# Mutations in an antibody Fv against 14-3-3 protein epsilon

Target, 14-3-3 protein epsilon: MADREHFVYQAKLAEQAERYDEMVESMKSVAGKDVELTVEERNLLSVAYKNVIGARRASWRIISSIEQKEESKGGEDKLKMIREYRQTSNKRWVLICRFLS

Starting Fv, numbered sequentially along each chain: VH: DVQLQESGPSLVKPSQTLSLTCSVTGDIDEYDEWSWIRKFPGNRLEYMGYVDFKGLAEYNPSLKSRISITRDTSKNQYYLDLNSVTTEDTATYYCANMDLTYWGQGTLVTVSA VL: DIVLTQSPATLSVTPGNSVSLSCRASQSVDVFLHWYQQKSHESPRLLIKYIKKLESGIPSRFSGSGSGTDFTLSINSVETEDFGMYFCQQGMTDILTFGGGTKLEIK

Predicted structure:
Amino acid sequence: MADREHFVYQAKLAEQAERYDEMVESMKSVAGKDVELTVEERNLLSVAYKNVIGARRASWRIISSIEQKEESKGGEDKLKMIREYRQTSNKRWVLICRFLS
Amino acid sequence: DVQLQESGPSLVKPSQTLSLTCSVTGDIDEYDEWSWIRKFPGNRLEYMGYVDFKGLAEYNPSLKSRISITRDTSKNQYYLDLNSVTTEDTATYYCANMDLTYWGQGTLVTVSA
Amino acid sequence: DIVLTQSPATLSVTPGNSVSLSCRASQSVDVFLHWYQQKSHESPRLLIKYIKKLESGIPSRFSGSGSGTDFTLSINSVETEDFGMYFCQQGMTDILTFGGGTKLEIK
């Protein structure tokens, strides 16, 4: 089985498993080939993109809720950890977004 | 800081398409996302939808069959098209950033024969 | 859809008195409840984010409280520049919703 077909199948498995971060990684391997994407491959990439963006928005809301609750308690040590986690997550999201562009 | 300004016609006839432009300047980047909101004469606010950095939009279900929100990131311009308008679409239209911290000045659009 | 119900619709007050404005959500909005002021011929202005966090430049006479589905905006010693519309807004969903507004007017 060709490497391209392997990565496409891996992306389909990741989609079924709702592992959209893994779906993006598989599709990066497909998009990194020096050929045009098929309709199916473009659709898979679009699905992966939409779900990563949606998951990021949901994660951002969860982290924002935790941060606001800790700010009310005055938990400075935990606030530092929450803010570092958000910053790390933002760096990963930016890298994914630049790839999908 | 971010500045937004709406532009377009102030009068639109029923059944026509209302088309507005939001021009944005200031501390912005290509990943920013933009919203449209309107205020009816009775002071009711309605969130219309937004366009993400890739140009994909999400719309208020009440408007989904009639609305289109698009962007031209190279011009920092964001567009609202509302099809088949009626007098009930008379409102002040605002563009804003995604979390609604920055708003345009607003433009009154009257739908009248 | 998350419905926000504001009450009262209109609140008449003499400057110097204190008021409270109510916002009730049809389901929990967690911490994602924000308050806006809109004066005549102006755009909405963000007053309070996350239930109670005052935005920069907003006078300390404004405060927010509540949790879950029941929220209050309080104005201590109303000033003449405070008259106008007040809206609550939920940020739980990607399509945002606003309350119906409370008009604060001079008695």
């Amino acid at each position: 089985m060709a490497d391209r077909e392997h990565f496409v199948y891996q992306a389909k498995l990741a989609e079924q498993a709702e592992r959209y971060d893994e779906m993006v990684e598989s599709m990066k391997s497909v998009a990194g080939k020096d050929v045009e994407l098929t309709v199916e491959e473009r659709n898979l990439l679009s699905v992966a993109y939409k779900n990563v963006i949606g998951a990021r928005r949901a994660s951002w809301r969860i982290i924002s809720s935790i941060e606001q609750k800790e700010e009310s308690k005055g938990g400075e040590d935990k606030l530092k950890m929450i803010r570092e986690y958000r910053q790390t997550s933002n760096k990963r999201w930016v890298l994914i977004c630049r790839f999908l562009s | 800081d971010v500045q937004l300004q709406e532009s377009g016609p102030s009068l639109v006839k029923p059944s026509q398409t209302l088309s507005l432009t939001c021009s944005v300047t200031g501390d912005i980047d290509e990943y920013d996302e933009w919203s449209w909101i309107r205020k009816f004469p009775g002071n009711r606010l309605e969130y219309m939808g937004y366009v993400d950095f890739k140009g994909l939009a999400e719309y208020n279900p009440s408007l989904k069959s009639r609305i289109s929100i698009t962007r031209d990131t190279s011009k920092n311009q964001y567009y609202l098209d509302l099809n088949s308008v009626t007098t009930e679409d008379t409102a002040t239209y605002y563009c804003a950033n995604m979390d609604l911290t920055y708003w345009g000045q607003g433009t009154l659009v009257t739908v009248s024969a | 859809d998350i419905v926000l119900t504001q009450s009262p619709a209109t609140l008449s007050v003499t400057p110097g008195n204190s008021v409270s404005l109510s916002c009730r959500a049809s389901q929990s909005v967690d911490v994602f409840l924000h308050w806006y002021q809109q004066k005549s011929h102006e755009s909405p202005r963000l007053l309070i984010k996350y239930i109670k966090k005052l935005e920069s430049g907003i006078p300390s006479r404004f405060s927010g409280s509540g949790s879950g589905t029941d929220f209050t905006l309080s104005i201590n010693s109303v000033e003449t520049e405070d008259f106008g519309m007040y809206f609550c807004q939920q940020g739980m969903t990607d399509i945002l919703t606003f309350g119906g507004g409370t008009k604060l007017e001079i008695k």

All structures and binding effects described here were predicted by computation, not measured.

Mutant 1. Heavy-chain Tyr31 to Thr increased predicted affinity over the starting Fv. In CDR-H1, the tyrosine had rested against target Trp93 and Cys97, and threonine kept only the contact with Cys97. The contacts did not explain the gain, though the site may have suited a smaller side chain. This mutant became the template, the best design so far and the basis for further mutation and comparison.

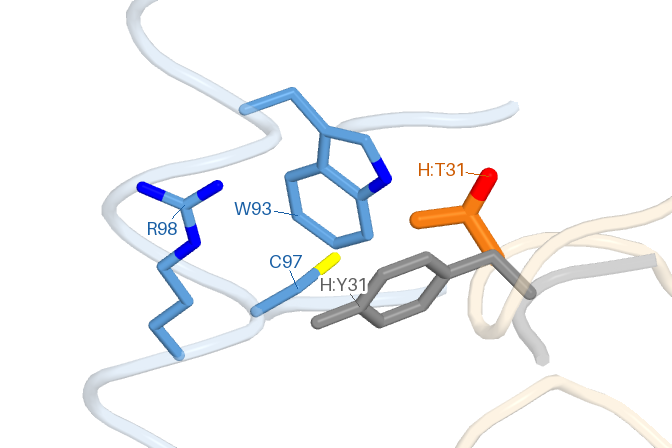
Heavy-chain Tyr31 to Thr, with the old side chain in gray, the new one in orange, and target Trp93, Cys97 and Arg98 in blue. Only one of the repeated predictions is pictured each time, with dashes for its possible hydrogen bonds; the text counts only contacts that most of the models share.

Mutant 2. With light-chain Val31 to Leu, computed binding went down sharply. This CDR-L1 valine had sat against Ser65, Gln68 and Lys69 on a target helix. The mutant could not be placed reliably, but leucine was perhaps too long for a close fit. Valine was kept.

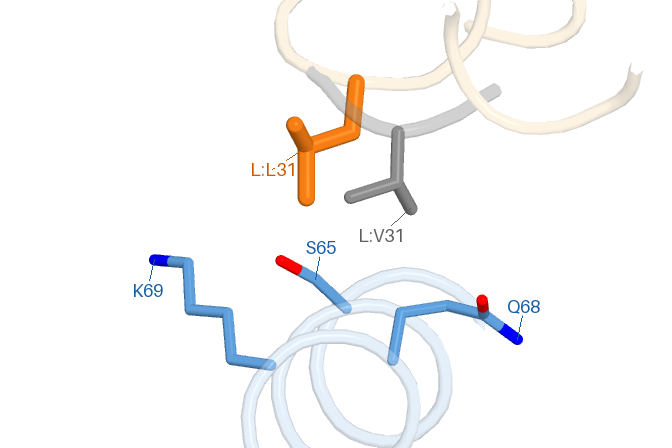
Light-chain Val31 to Leu, with target Ser65, Gln68 and Lys69.

Mutant 3. Light-chain Thr93 to Leu caused a large decrease in predicted affinity and was dropped. The threonine, in CDR-L3, had hydrogen-bonded to target Arg61 through its backbone, and the mutant gave no dependable structure of the complex. Since leucine offers the same backbone groups, its side chain may have disturbed the shape of the loop.

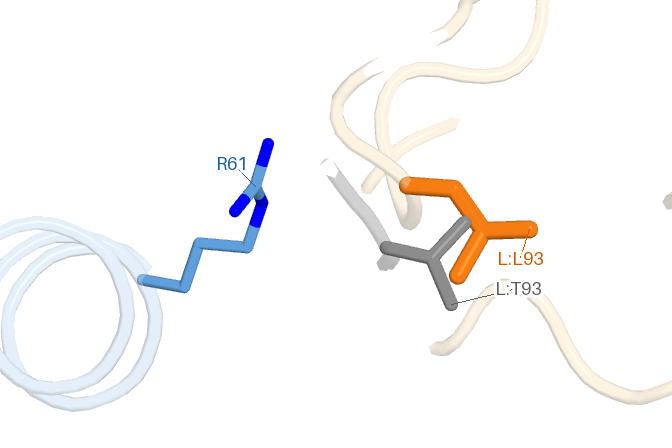
Light-chain Thr93 to Leu, with target Arg61.

Mutant 4. Heavy-chain Tyr50 to Arg left computed binding about the same. The CDR-H2 tyrosine had lain against target Arg57, whereas arginine put a like charge beside it. Heavy-chain Phe53 also lost contact with target Ile53. A new salt bridge from heavy-chain Glu58 to target Arg57 possibly offset these costs. The template did not change.

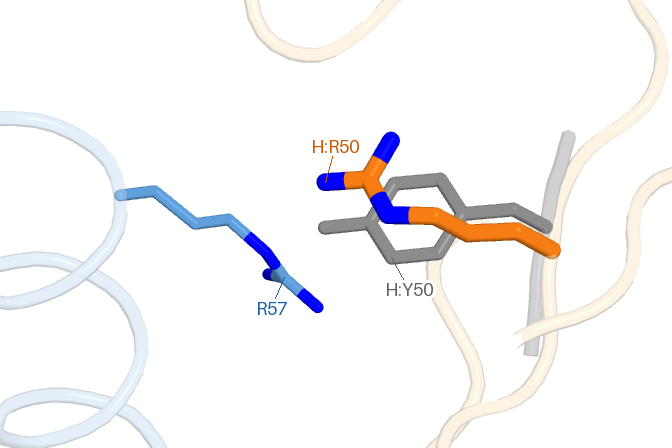
Heavy-chain Tyr50 to Arg, with target Arg57.

Mutant 5. After heavy-chain Glu58 to Gly, predicted affinity decreased. Neither residue at this CDR-H2 position touched the target consistently, so direct contacts offered no explanation. Glycine may have loosened the backbone, or removed a charge that complemented the basic target surface nearby. Glutamate stayed.

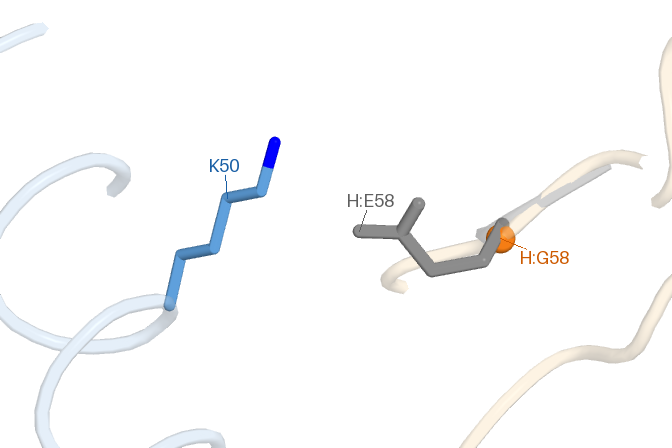
Heavy-chain Glu58 to Gly, with target Lys50.

Mutant 6. Heavy-chain Glu58 to Lys sent computed binding down and was not kept. The glutamate had no persistent contact to lose, and the mutant's position on the target was uncertain. Together with the glycine result, this suggested that a negative charge was useful near target Lys50.

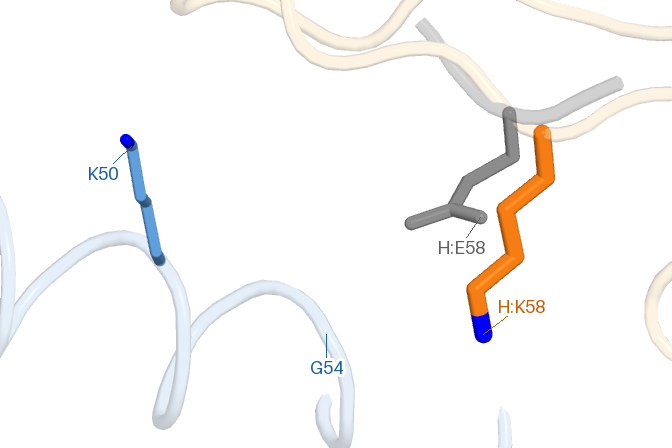
Heavy-chain Glu58 to Lys, with target Lys50 and Gly54.

Mutant 7. Heavy-chain Lys54 to Arg decreased predicted affinity. The lysine, in CDR-H2, had leaned on target Tyr49 and hydrogen-bonded to the backbone of target Leu100. Arginine gave up these interactions and lay against target Ile53 and Leu100, nonpolar residues that probably made poor partners for its charged end. The template was retained.

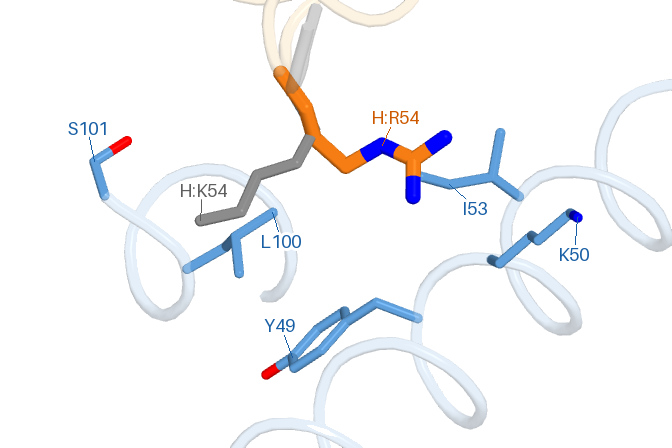
Heavy-chain Lys54 to Arg, with target Tyr49, Ile53 and Leu100.

Mutant 8. With heavy-chain Lys54 to Phe, computed binding went up. The lysine's hydrogen bond disappeared, but the ring kept the contact with target Tyr49 and also settled against target Ile53 and Leu100. Heavy-chain Asp52 gained a contact with target Ile53 as well. This hydrophobic patch seemed to prefer an uncharged aromatic side chain to either lysine or arginine. The mutant became the template.

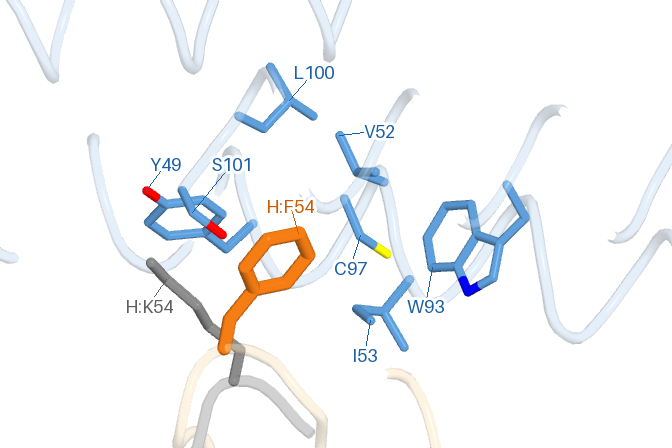
Heavy-chain Lys54 to Phe, with target Tyr49, Ile53, Trp93, Cys97 and Leu100.

Mutant 9. Light-chain Asp94 to Asn greatly decreased predicted affinity and was discarded. In the template, this CDR-L3 aspartate formed salt bridges with target Arg57 and Arg61, while asparagine managed only a hydrogen bond to Arg61. Heavy-chain Asp52 and Leu56 lost their respective contacts with target Ile53 and Tyr49, and a salt bridge that heavy-chain Glu58 had by then formed with target Lys50 broke. Asparagine is nearly the same size as aspartate, so the missing charge was the likely cause.

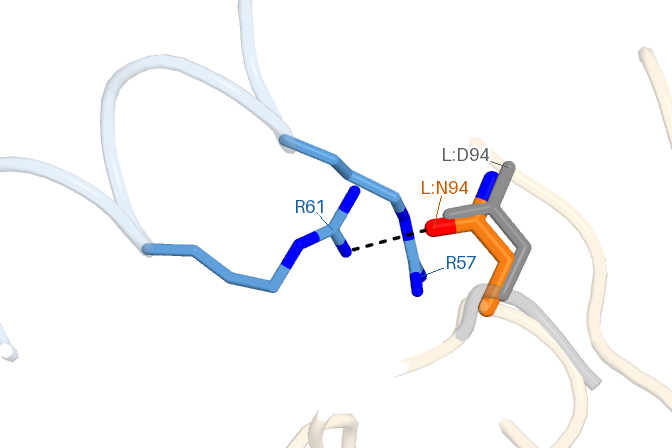
Light-chain Asp94 to Asn, with target Arg57 and Arg61.

Mutant 10. Heavy-chain Phe53 to Val brought computed binding up and was carried forward in the template. At this stage the CDR-H2 phenylalanine touched target Cys97, and valine did the same, leaving the gain unexplained by contacts. A compact side chain may have fitted more easily beside the ring of heavy-chain Phe54.

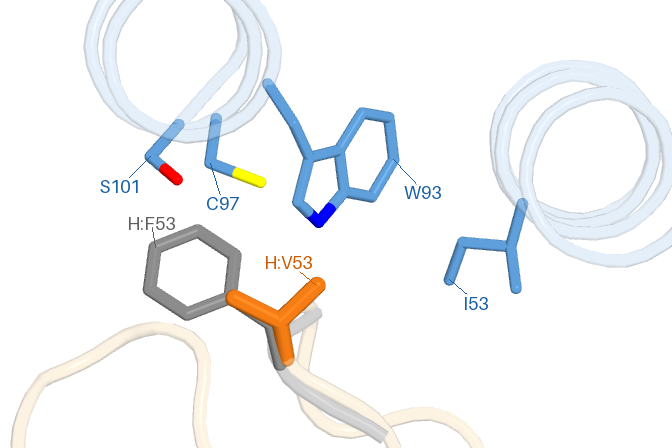
Heavy-chain Phe53 to Val, with target Ile53, Trp93, Cys97 and Ser101.

Mutant 11. Following light-chain Asp30 to Pro, computed binding went far down. The CDR-L1 aspartate had made a hydrogen bond to target Ser65 and a salt bridge to target Lys69, and proline made no lasting contact. Across the interface, heavy-chain Thr31 and Phe54 parted from target Cys97 and heavy-chain Asp52 from target Ile53, although Phe54 picked up target Ile96. Losing the polar anchor may have shifted the whole Fv. Aspartate was kept.

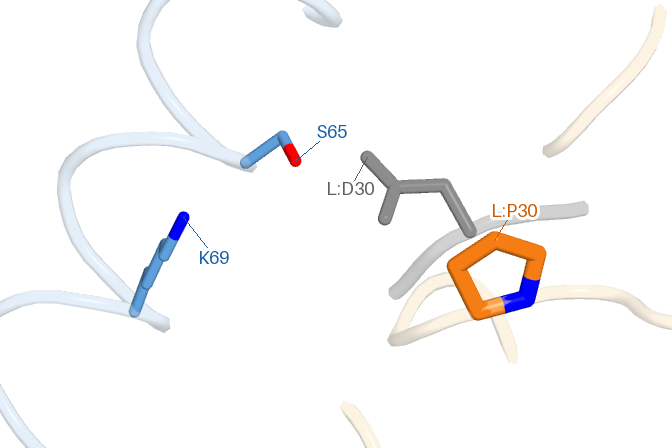
Light-chain Asp30 to Pro, with target Ser65 and Lys69.

Mutant 12. Heavy-chain Val53 to Met led to a decrease in predicted affinity, so valine stayed. Methionine touched target Cys97 as valine had, but heavy-chain Phe54 lost its own contact with that cysteine. Valine had now outperformed both phenylalanine and methionine, which suggested limited room at this position.

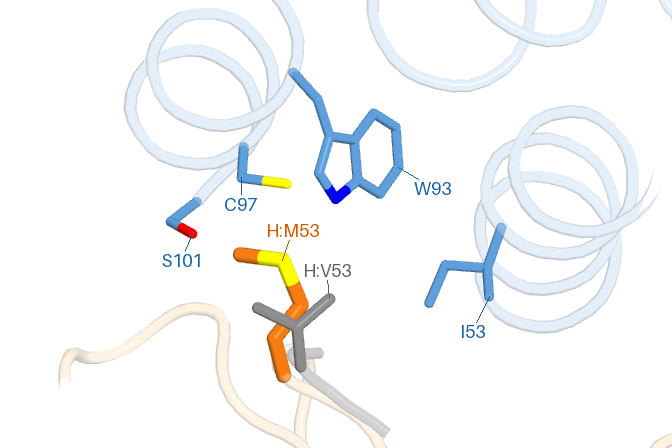
Heavy-chain Val53 to Met, with target Ile53, Trp93, Cys97 and Ser101.

Mutant 13. With light-chain Asp30 to Leu, predicted affinity decreased steeply, and the template stood. No trustworthy arrangement of the complex emerged, but a leucine side chain cannot replace the aspartate's polar bonds to target Ser65 and Lys69. The similar result with proline pointed to the loss of the carboxylate as the shared cause.

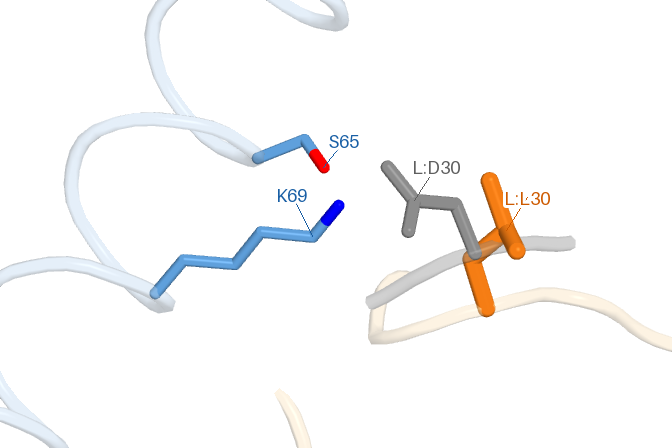
Light-chain Asp30 to Leu, with target Ser65 and Lys69.

Mutant 14. Heavy-chain Met98 to Lys left predicted affinity essentially unchanged and was not adopted. The methionine, in CDR-H3, had only grazed target Arg57, and lysine found no regular partner. The salt bridge between heavy-chain Glu58 and target Lys50 was lost at no clear cost. The mutated side chain appeared to contribute little to the interface.

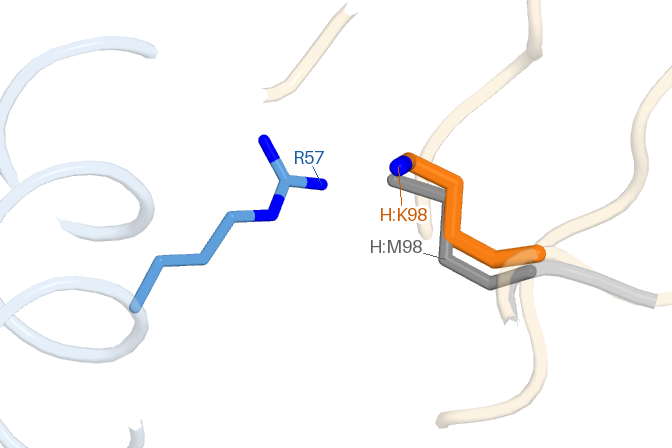
Heavy-chain Met98 to Lys, with target Arg57.

Mutant 15. Light-chain Lys53 to Tyr drove computed binding down by a wide margin. This CDR-L2 lysine had formed a salt bridge with target Glu71, despite lying near the like charge of target Arg83. The mutant's placement was too uncertain to read contacts from, but the salt bridge was probably worth more than any relief from repulsion. Lysine was retained.

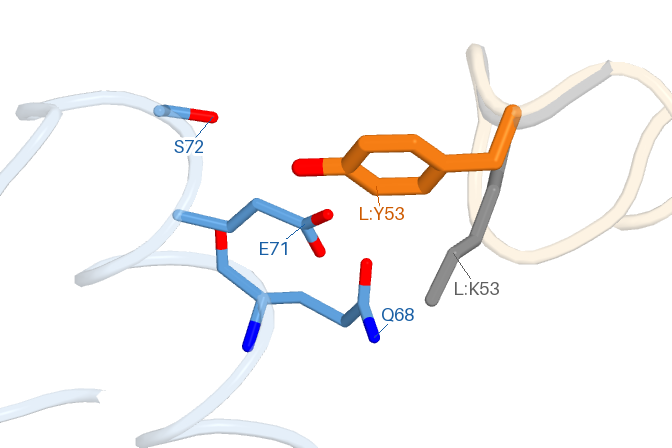
Light-chain Lys53 to Tyr, overlaid on the template's pose, with target Gln68, Glu71 and Ser72.

The best design was mutant 10, which combined heavy-chain Tyr31 to Thr, Phe53 to Val and Lys54 to Phe. Its predicted affinity was far above that of the starting Fv, and its interface was modelled with confidence.

Final sequence: VH: DVQLQESGPSLVKPSQTLSLTCSVTGDIDETDEWSWIRKFPGNRLEYMGYVDVFGLAEYNPSLKSRISITRDTSKNQYYLDLNSVTTEDTATYYCANMDLTYWGQGTLVTVSA VL: DIVLTQSPATLSVTPGNSVSLSCRASQSVDVFLHWYQQKSHESPRLLIKYIKKLESGIPSRFSGSGSGTDFTLSINSVETEDFGMYFCQQGMTDILTFGGGTKLEIK

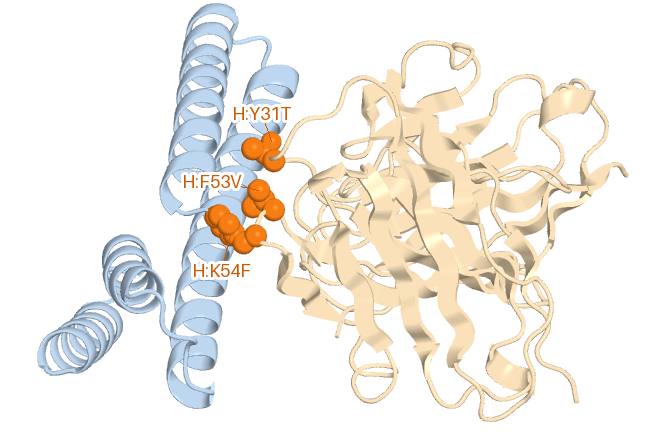
The final complex, with the target in pale blue, the Fv in pale orange and the side chains that differ from the start as orange spheres.

On the heavy chain, the predictions favored an aromatic ring at position 54 against target Tyr49, Ile53, Cys97 and Leu100, with compact side chains at positions 31 and 53 beside target Cys97. They preferred glutamate to glycine or lysine at heavy-chain position 58, near target Lys50. Heavy-chain Glu30 and Glu33 paired with target Arg98 and Arg57, respectively, but were not tested.

On the light chain, the predictions favored keeping complementary charges: Asp30 for target Lys69, Asp94 for target Arg61 and Lys53 for target Glu71. The changes they disfavored most were neutralizing any of these charges and replacing light-chain Val31 or Thr93 with the longer leucine. They also argued against bulk at heavy-chain position 53 and a positive charge at heavy-chain position 54.